Biochemist: The target is a bacterial DUF2283 domain-containing protein: MNVRYDKEGDILYILSSEGPVKDTVEVGEDVFLEIGENNEIVGIEIWQARKNVFIELIRYIEDIKNSVEHKIAG

The starting antibody Fv, numbered sequentially along its heavy (HC) and light (LC) chains, is: VH: EVKLLESGGGLVQPGGSQKLSCAASGFTFSDYWMSWVRQAPGKGLEWIGEIRPSGSSANYTPSLKDKFIISRDNAKNTLYLQMSKVRSEDTALYYCARTERFALAYWGQGTTLTVSS VL: DIVMTQAAFSNPVTLGTSASISCRSSKSVEHFLRGDQLYWYLQKPGQSPQLLIYQASNRASGVPDRFSSSGSGTDFTLRISRVEAEDVGVYYCAQNKYRRLTFGGGTKLEIK

This is the structural model for those sequences.
Amino acid sequence: MNVRYDKEGDILYILSSEGPVKDTVEVGEDVFLEIGENNEIVGIEIWQARKNVFIELIRYIEDIKNSVEHKIAG
Amino acid sequence: EVKLLESGGGLVQPGGSQKLSCAASGFTFSDYWMSWVRQAPGKGLEWIGEIRPSGSSANYTPSLKDKFIISRDNAKNTLYLQMSKVRSEDTALYYCARTERFALAYWGQGTTLTVSS
Amino acid sequence: DIVMTQAAFSNPVTLGTSASISCRSSKSVEHFLRGDQLYWYLQKPGQSPQLLIYQASNRASGVPDRFSSSGSGTDFTLRISRVEAEDVGVYYCAQNKYRRLTFGGGTKLEIK
């Protein structure tokens, strides 16, 4: 599995296979599934990645950090 | 058969407001991104913006985003374009279009907005 | 934003011969997974635009195979073999790489 970030478009790509894309299906808001000629998943696109991925990742990291600080204090 | 019918054009005074409609039939309207495109008399095509299937957000040509609001009512199969503070250069034929594979695959006949001088 | 540039008029062509219409973008229109996000539309006199070519090389449903597109990245050409009277109109290229679609200015196909 290969991951690529397009900074200009703010798009995170998660690649599963190579091949021509036959169809693009929106499976969630800002989440697109790229489908190949044999109905295989070529990849996943997550648009607005700073908002949709990085904010959630930062929030998760802060939750871990707060959990560690609580255990140390107490 | 996919059909798109724009309405709500007509004569508007400068500085006024107008709301255009696009009635959709022949497909599951709520599954598709929809776009508005305009064409001033004797000029080329200008993409105004698009709205996602849910209607939760829209994308606009940057220079137009403060002038137009795109919305949709999926229960009524209708796309809308709200315009404010219209000027003479807003005189144009306004099309709605259904987006398919990031292309404007199906177009309506358009409705004409004329901003009087 | 990506600016699309076309000449306003093609070189006039004789019916039955080939025509070429050029389109240039200010930045690459290549999408990482979907290839070149270049689209061609035809607006015949008095009609709504119609899609001819999507994603640089695919003909839309019902479009004759005498329409083809070539090029990549920033330079694209629509070719029309055996031009017919019904091909008269204005041809627009467009890109939609980042869901902020921009049209070229359009090229009017002229018949001698």

Structural biologist: Every structure and outcome here is predicted, and none comes from measurement.

Biochemist: What does HC R52S+P53V do?

Structural biologist: In CDR-H2, Arg52 forms salt bridges with target Glu26 and Asp30 and lies against Glu29, while Pro53 grazes Glu26. Predicted affinity falls. The pose shifts, both new residues hydrogen-bond to target Glu26, and HC Ser54 and Ser56 lose their bonds to target Glu29. The rearrangement may be the cost, and either substitution could cause it.

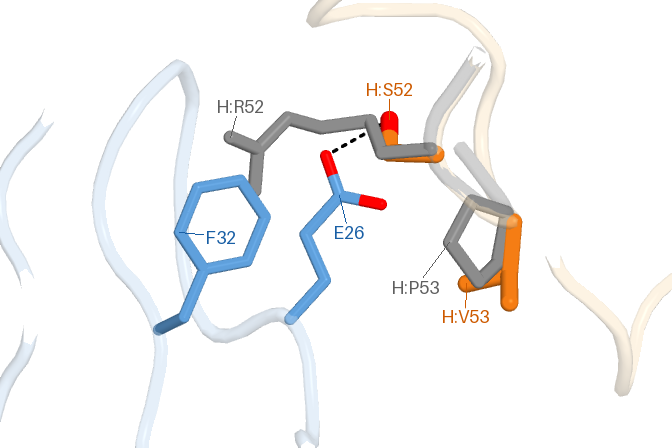
HC R52S+P53V near target Glu26 and Phe32, with the old binder overlaid on the new pose, old side chains gray, new ones orange and target residues blue. Here and below, any dashes link polar atoms that lie close in one sampled model; the discussion ignores those that don't recur across predictions.

Biochemist: And LC H31R, in CDR-L1?

Structural biologist: The histidine hydrogen-bonds to target Tyr13 and Glu45. With arginine, predicted affinity rises, and this candidate becomes the parent sequence for further substitutions. LC Arg31 forms a salt bridge with target Glu45 and rests against Trp47. A full positive charge probably suits that carboxylate better than a mostly neutral ring.

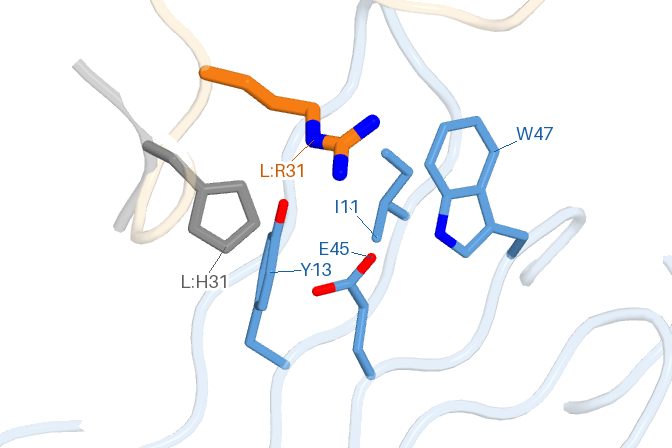
LC H31R among target Ile11, Tyr13, Glu45 and Trp47.

Biochemist: What about HC R52Q?

Structural biologist: Here the arginine touches target Glu29 and pairs with Asp30. Predicted affinity is about the same, so the parent sequence stays. Glutamine keeps the Glu29 contact without the salt bridge, suggesting that this position can do without a charge.

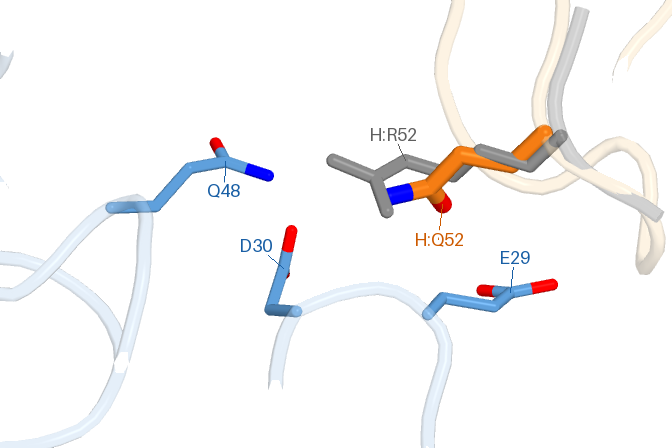
HC R52Q beside target Glu29, Asp30 and Gln48.

Biochemist: How does LC R31Y fare?

Structural biologist: It replaces the arginine that meets target Glu45 and Trp47, and predicted affinity falls. Tyrosine touches both, reaches Ile11, and hydrogen-bonds to Tyr13 and Glu45. That broader contact apparently cannot make up for the lost charge pair.

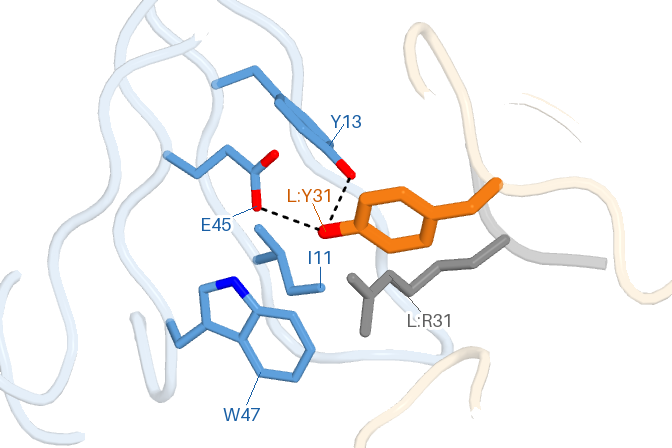
LC R31Y with target Ile11, Tyr13, Glu45 and Trp47.

Biochemist: What happens with HC P53K + LC Q55Y?

Structural biologist: HC Pro53 lies against target Glu29, while LC Gln55, in CDR-L2, has no consistent partner. Predicted affinity rises, and both substitutions enter the parent sequence. The lysine forms a salt bridge with target Glu26, and the tyrosine sits against target Val21 and hydrogen-bonds to Thr24. Either addition could help; this candidate does not separate them.

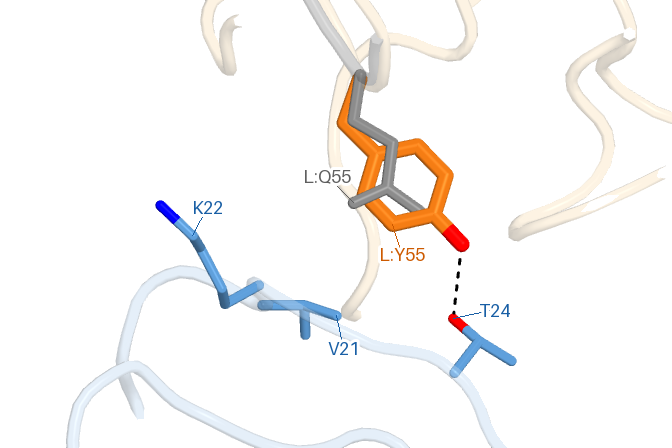
LC Q55Y near target Val21, Lys22 and Thr24, with the old binder overlaid on the new pose.

Biochemist: And HC R101Y, in CDR-H3?

Structural biologist: The arginine lies along target Asp23 and pairs with its charge. Predicted affinity falls with tyrosine, which only brushes Asp23, and LC Tyr54 loses its bond to the backbone of target Lys22. The combined losses probably matter, since the salt bridge also disappears with HC R52Q at no evident cost.

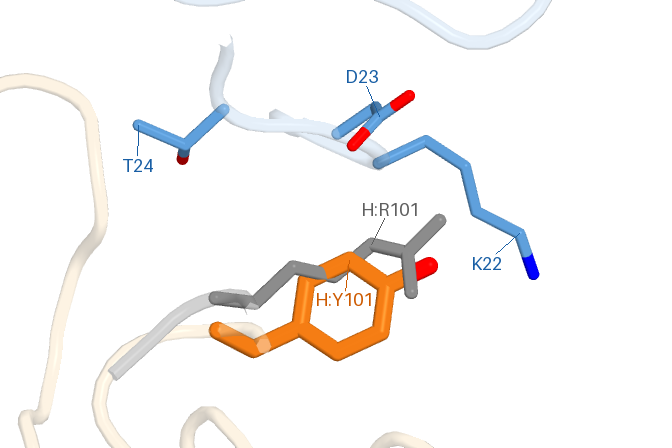
HC R101Y beside target Lys22, Asp23 and Thr24.

Biochemist: What comes of LC Y54R+Y98N?

Structural biologist: Framework Tyr54 makes that bond to target Lys22. Tyr98, in CDR-L3, hydrogen-bonds to target Asp6 and covers Glu8, Gly9 and Ile11. Predicted affinity falls sharply. The arginine finds no stable partner, and the asparagine scarcely reaches Glu8 and Gly9. Losing the broad ring contact is a plausible cause, though both substitutions may contribute.

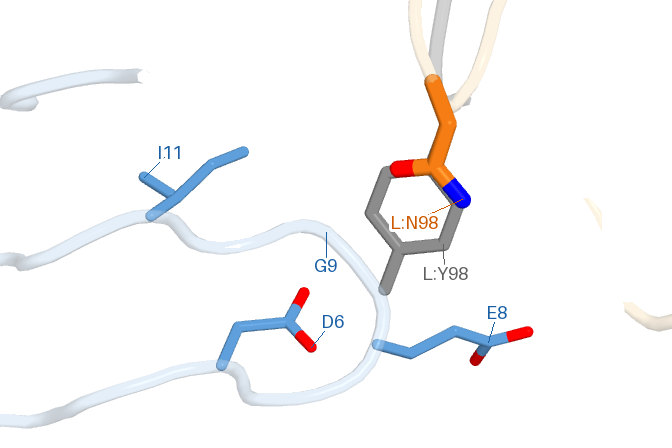
LC Y98N near target Asp6, Glu8, Gly9 and Ile11.

Biochemist: What does HC K53R do?

Structural biologist: The lysine rests against target Glu26 in a salt bridge. Predicted affinity hardly moves, and the parent sequence keeps lysine. Arginine makes the same contacts, so either long, positive side chain seems to serve.

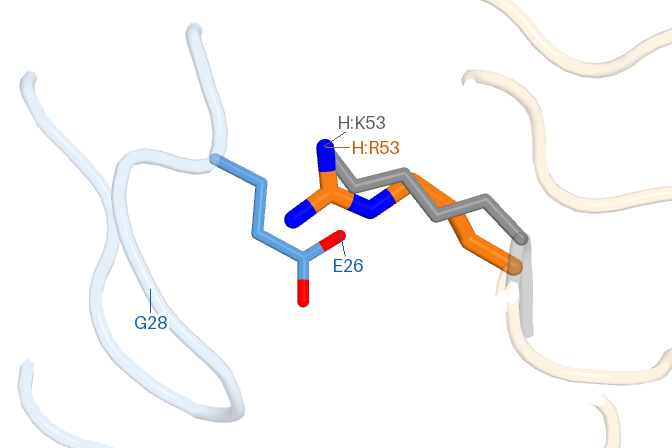
HC K53R beside target Glu26 and Gly28.

Biochemist: And HC R101Y + LC Y54W?

Structural biologist: The arginine pairs with target Asp23, and the tyrosine bonds to the backbone of target Lys22. For this candidate, predicted affinity falls. HC Tyr101 merely grazes target Thr24, and LC Trp54, lacking the hydroxyl, holds no lasting contact. The HC substitution is unfavorable alone, so the tryptophan's share is unclear.

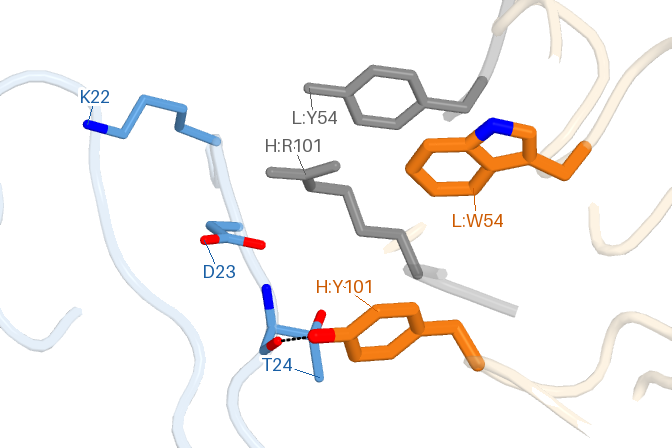
HC R101Y + LC Y54W near target Lys22, Asp23 and Thr24.

Biochemist: How about HC W33K + LC R99L?

Structural biologist: HC Trp33, in CDR-H1, lies against target Glu26 and hydrogen-bonds to it; LC Arg99, in CDR-L3, touches target Trp47. There is a large fall in predicted affinity. Leucine preserves the Trp47 contact, but lysine hardly engages target Glu26 or Phe32, despite its charge. That points toward the missing indole ring, without isolating it.

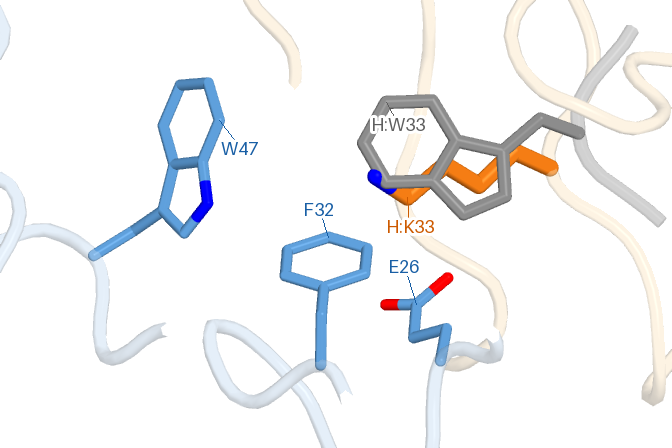
HC W33K among target Glu26, Phe32 and Trp47.

Biochemist: What about HC W33F+S56R?

Structural biologist: Trp33 has that bond to target Glu26, while Ser56, in CDR-H2, skims target Glu29. Predicted affinity falls. Phenylalanine still touches Glu26 but has no ring NH to donate a hydrogen bond, and arginine gains no firmer contact with Glu29. The lost bond may be responsible, although the arginine could share the blame.

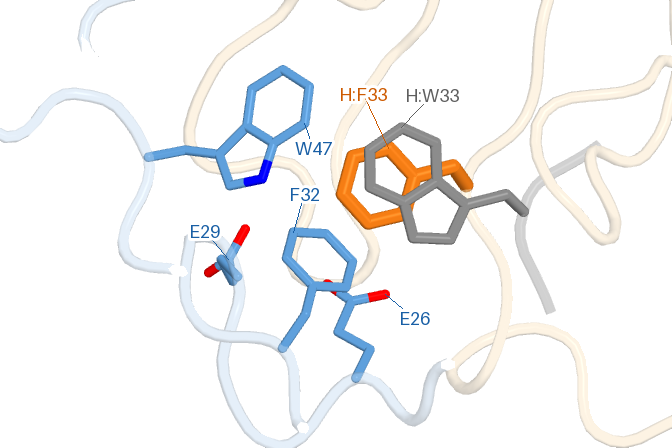
HC W33F with target Glu26, Glu29, Phe32 and Trp47.

Biochemist: What follows from LC L33I+K97M?

Structural biologist: Leu33, in CDR-L1, nestles against target Tyr13, Leu15, Glu34 and Gly43; Lys97, in CDR-L3, has no regular target contact. Predicted affinity rises, and the parent sequence takes both. Isoleucine keeps those partners and adds target Val42, so its branching may fit these strands better. Methionine makes no consistent contact, but an indirect contribution remains possible.

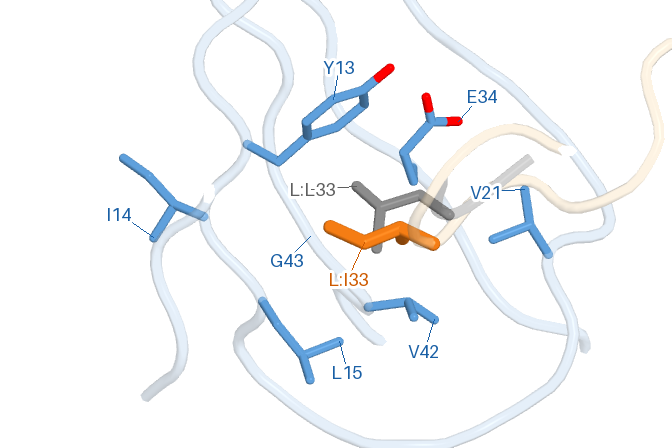
LC L33I among target Tyr13, Leu15, Glu34, Val42 and Gly43.

Biochemist: And LC I33F+Y98F?

Structural biologist: The isoleucine occupies that patch, and the tyrosine bonds to target Asp6. Predicted affinity falls steeply. LC Phe33 retains only target Leu15, while LC Phe98 keeps its ring contacts but loses the hydrogen bond. A poorly fitting ring at the first site, a missing hydroxyl at the second, or both could explain it.

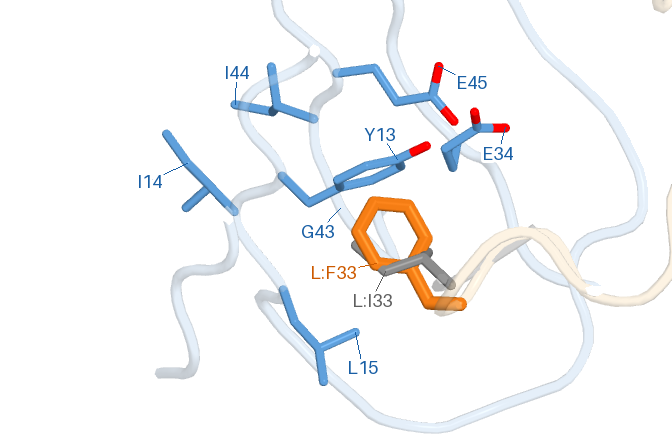
LC I33F near target Tyr13, Leu15, Glu34 and Gly43.

Biochemist: What does LC R31H do in this parent sequence?

Structural biologist: The arginine now touches target Tyr13 and pairs with Glu45. Restoring histidine makes predicted affinity fall. It hydrogen-bonds to both but forms no salt bridge, and LC Tyr98 loses some packing. This again suggests a preference for positive charge.

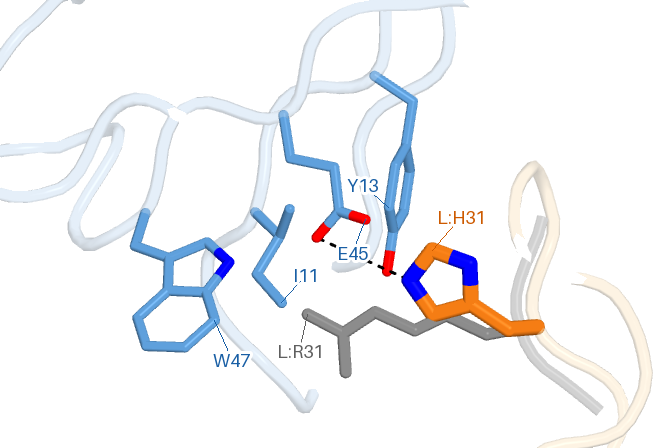
LC R31H beside target Ile11, Tyr13, Glu45 and Trp47.

Biochemist: How does LC R31Q+Y54Q compare?

Structural biologist: The old side chains engage target Tyr13 and Glu45, and the Lys22 backbone, respectively. Predicted affinity falls. LC Gln31 hydrogen-bonds to target Tyr13 and Glu45, while LC Gln54 has no settled partner. Losing the charge pair, the backbone bond or both is the likely cost.

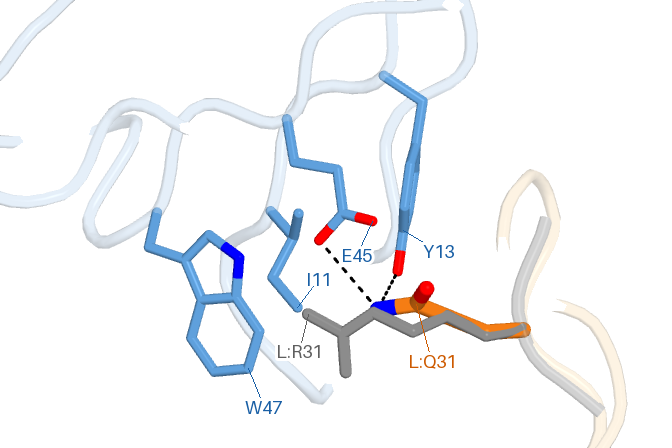
LC R31Q among target Ile11, Tyr13, Glu45 and Trp47.

Biochemist: And LC R31H+F32M?

Structural biologist: Next to the arginine that pairs with target Glu45, LC Phe32 spans target Arg4, Tyr13 and Leu15. The result is a fall in predicted affinity. Histidine trades the salt bridge for a hydrogen bond, and methionine misses Leu15. Since histidine alone is unfavorable, methionine's effect is uncertain.

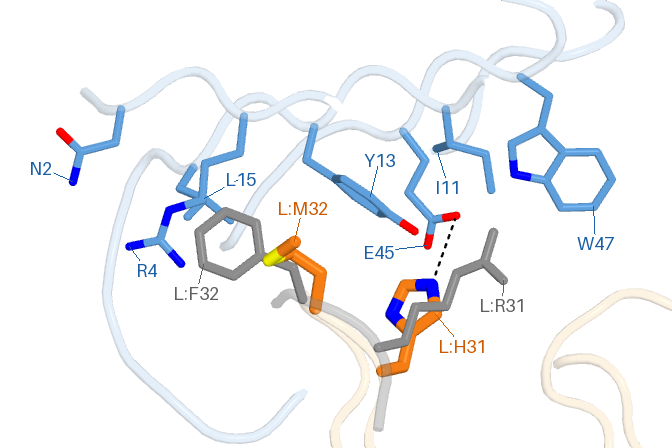
LC R31H+F32M near target Arg4, Tyr13, Leu15 and Glu45.

Biochemist: What about LC Y55Q?

Structural biologist: The tyrosine rests on target Val21 and bonds to Thr24. Predicted affinity falls when glutamine returns, and neither contact persists. This isolates a benefit from LC Tyr55, probably because its ring carries a hydroxyl across a gap that glutamine does not span.

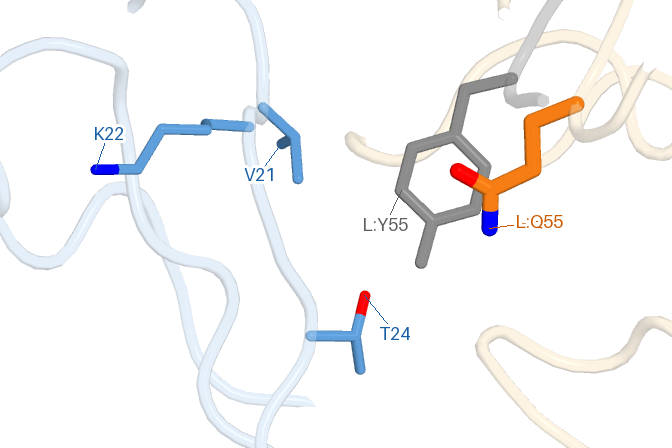
LC Y55Q beside target Val21, Lys22 and Thr24.

Biochemist: Which candidate is best overall?

Structural biologist: The one carrying HC P53K and LC H31R+L33I+Q55Y+K97M. Its predicted affinity is far above the starting design's, and its interface is modelled with confidence. Its sequence is: VH: EVKLLESGGGLVQPGGSQKLSCAASGFTFSDYWMSWVRQAPGKGLEWIGEIRKSGSSANYTPSLKDKFIISRDNAKNTLYLQMSKVRSEDTALYYCARTERFALAYWGQGTTLTVSS VL: DIVMTQAAFSNPVTLGTSASISCRSSKSVERFIRGDQLYWYLQKPGQSPQLLIYYASNRASGVPDRFSSSGSGTDFTLRISRVEAEDVGVYYCAQNMYRRLTFGGGTKLEIK

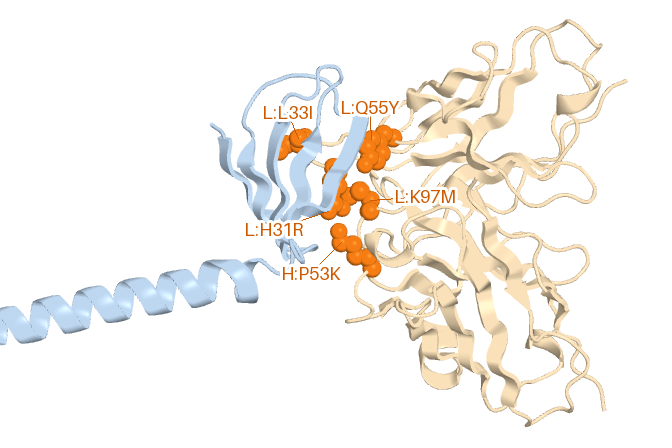
The final complex, with the target pale blue, the binder pale orange and side chains that differ from the start as orange spheres.

Biochemist: So what does this target want from a binder?

Structural biologist: The predictions favor well-placed positive charges facing its acidic residues, most clearly LC Arg31 at target Glu45, and also HC Arg101 at target Asp23. HC position 53 takes lysine or arginine beside target Glu26, whereas HC position 52 tolerates neutral glutamine.

They also favor aromatic side chains that can hydrogen-bond, with direct support for LC Tyr55 at target Val21 and Thr24. Paired substitutions suggest keeping LC Tyr98 at target Asp6, HC Trp33 at target Glu26, and LC Tyr54 at the target Lys22 backbone. The patch around target Tyr13, Leu15 and Val42 appears to suit a branched aliphatic residue such as LC Ile33.

They argue against neutral replacements for LC Arg31 and, less certainly, against a bulky ring at LC position 33 or stripping those aromatics of their hydrogen-bond donors. Even on this acidic surface, candidates that trade an interface aromatic for a positive charge are predicted to bind much more weakly.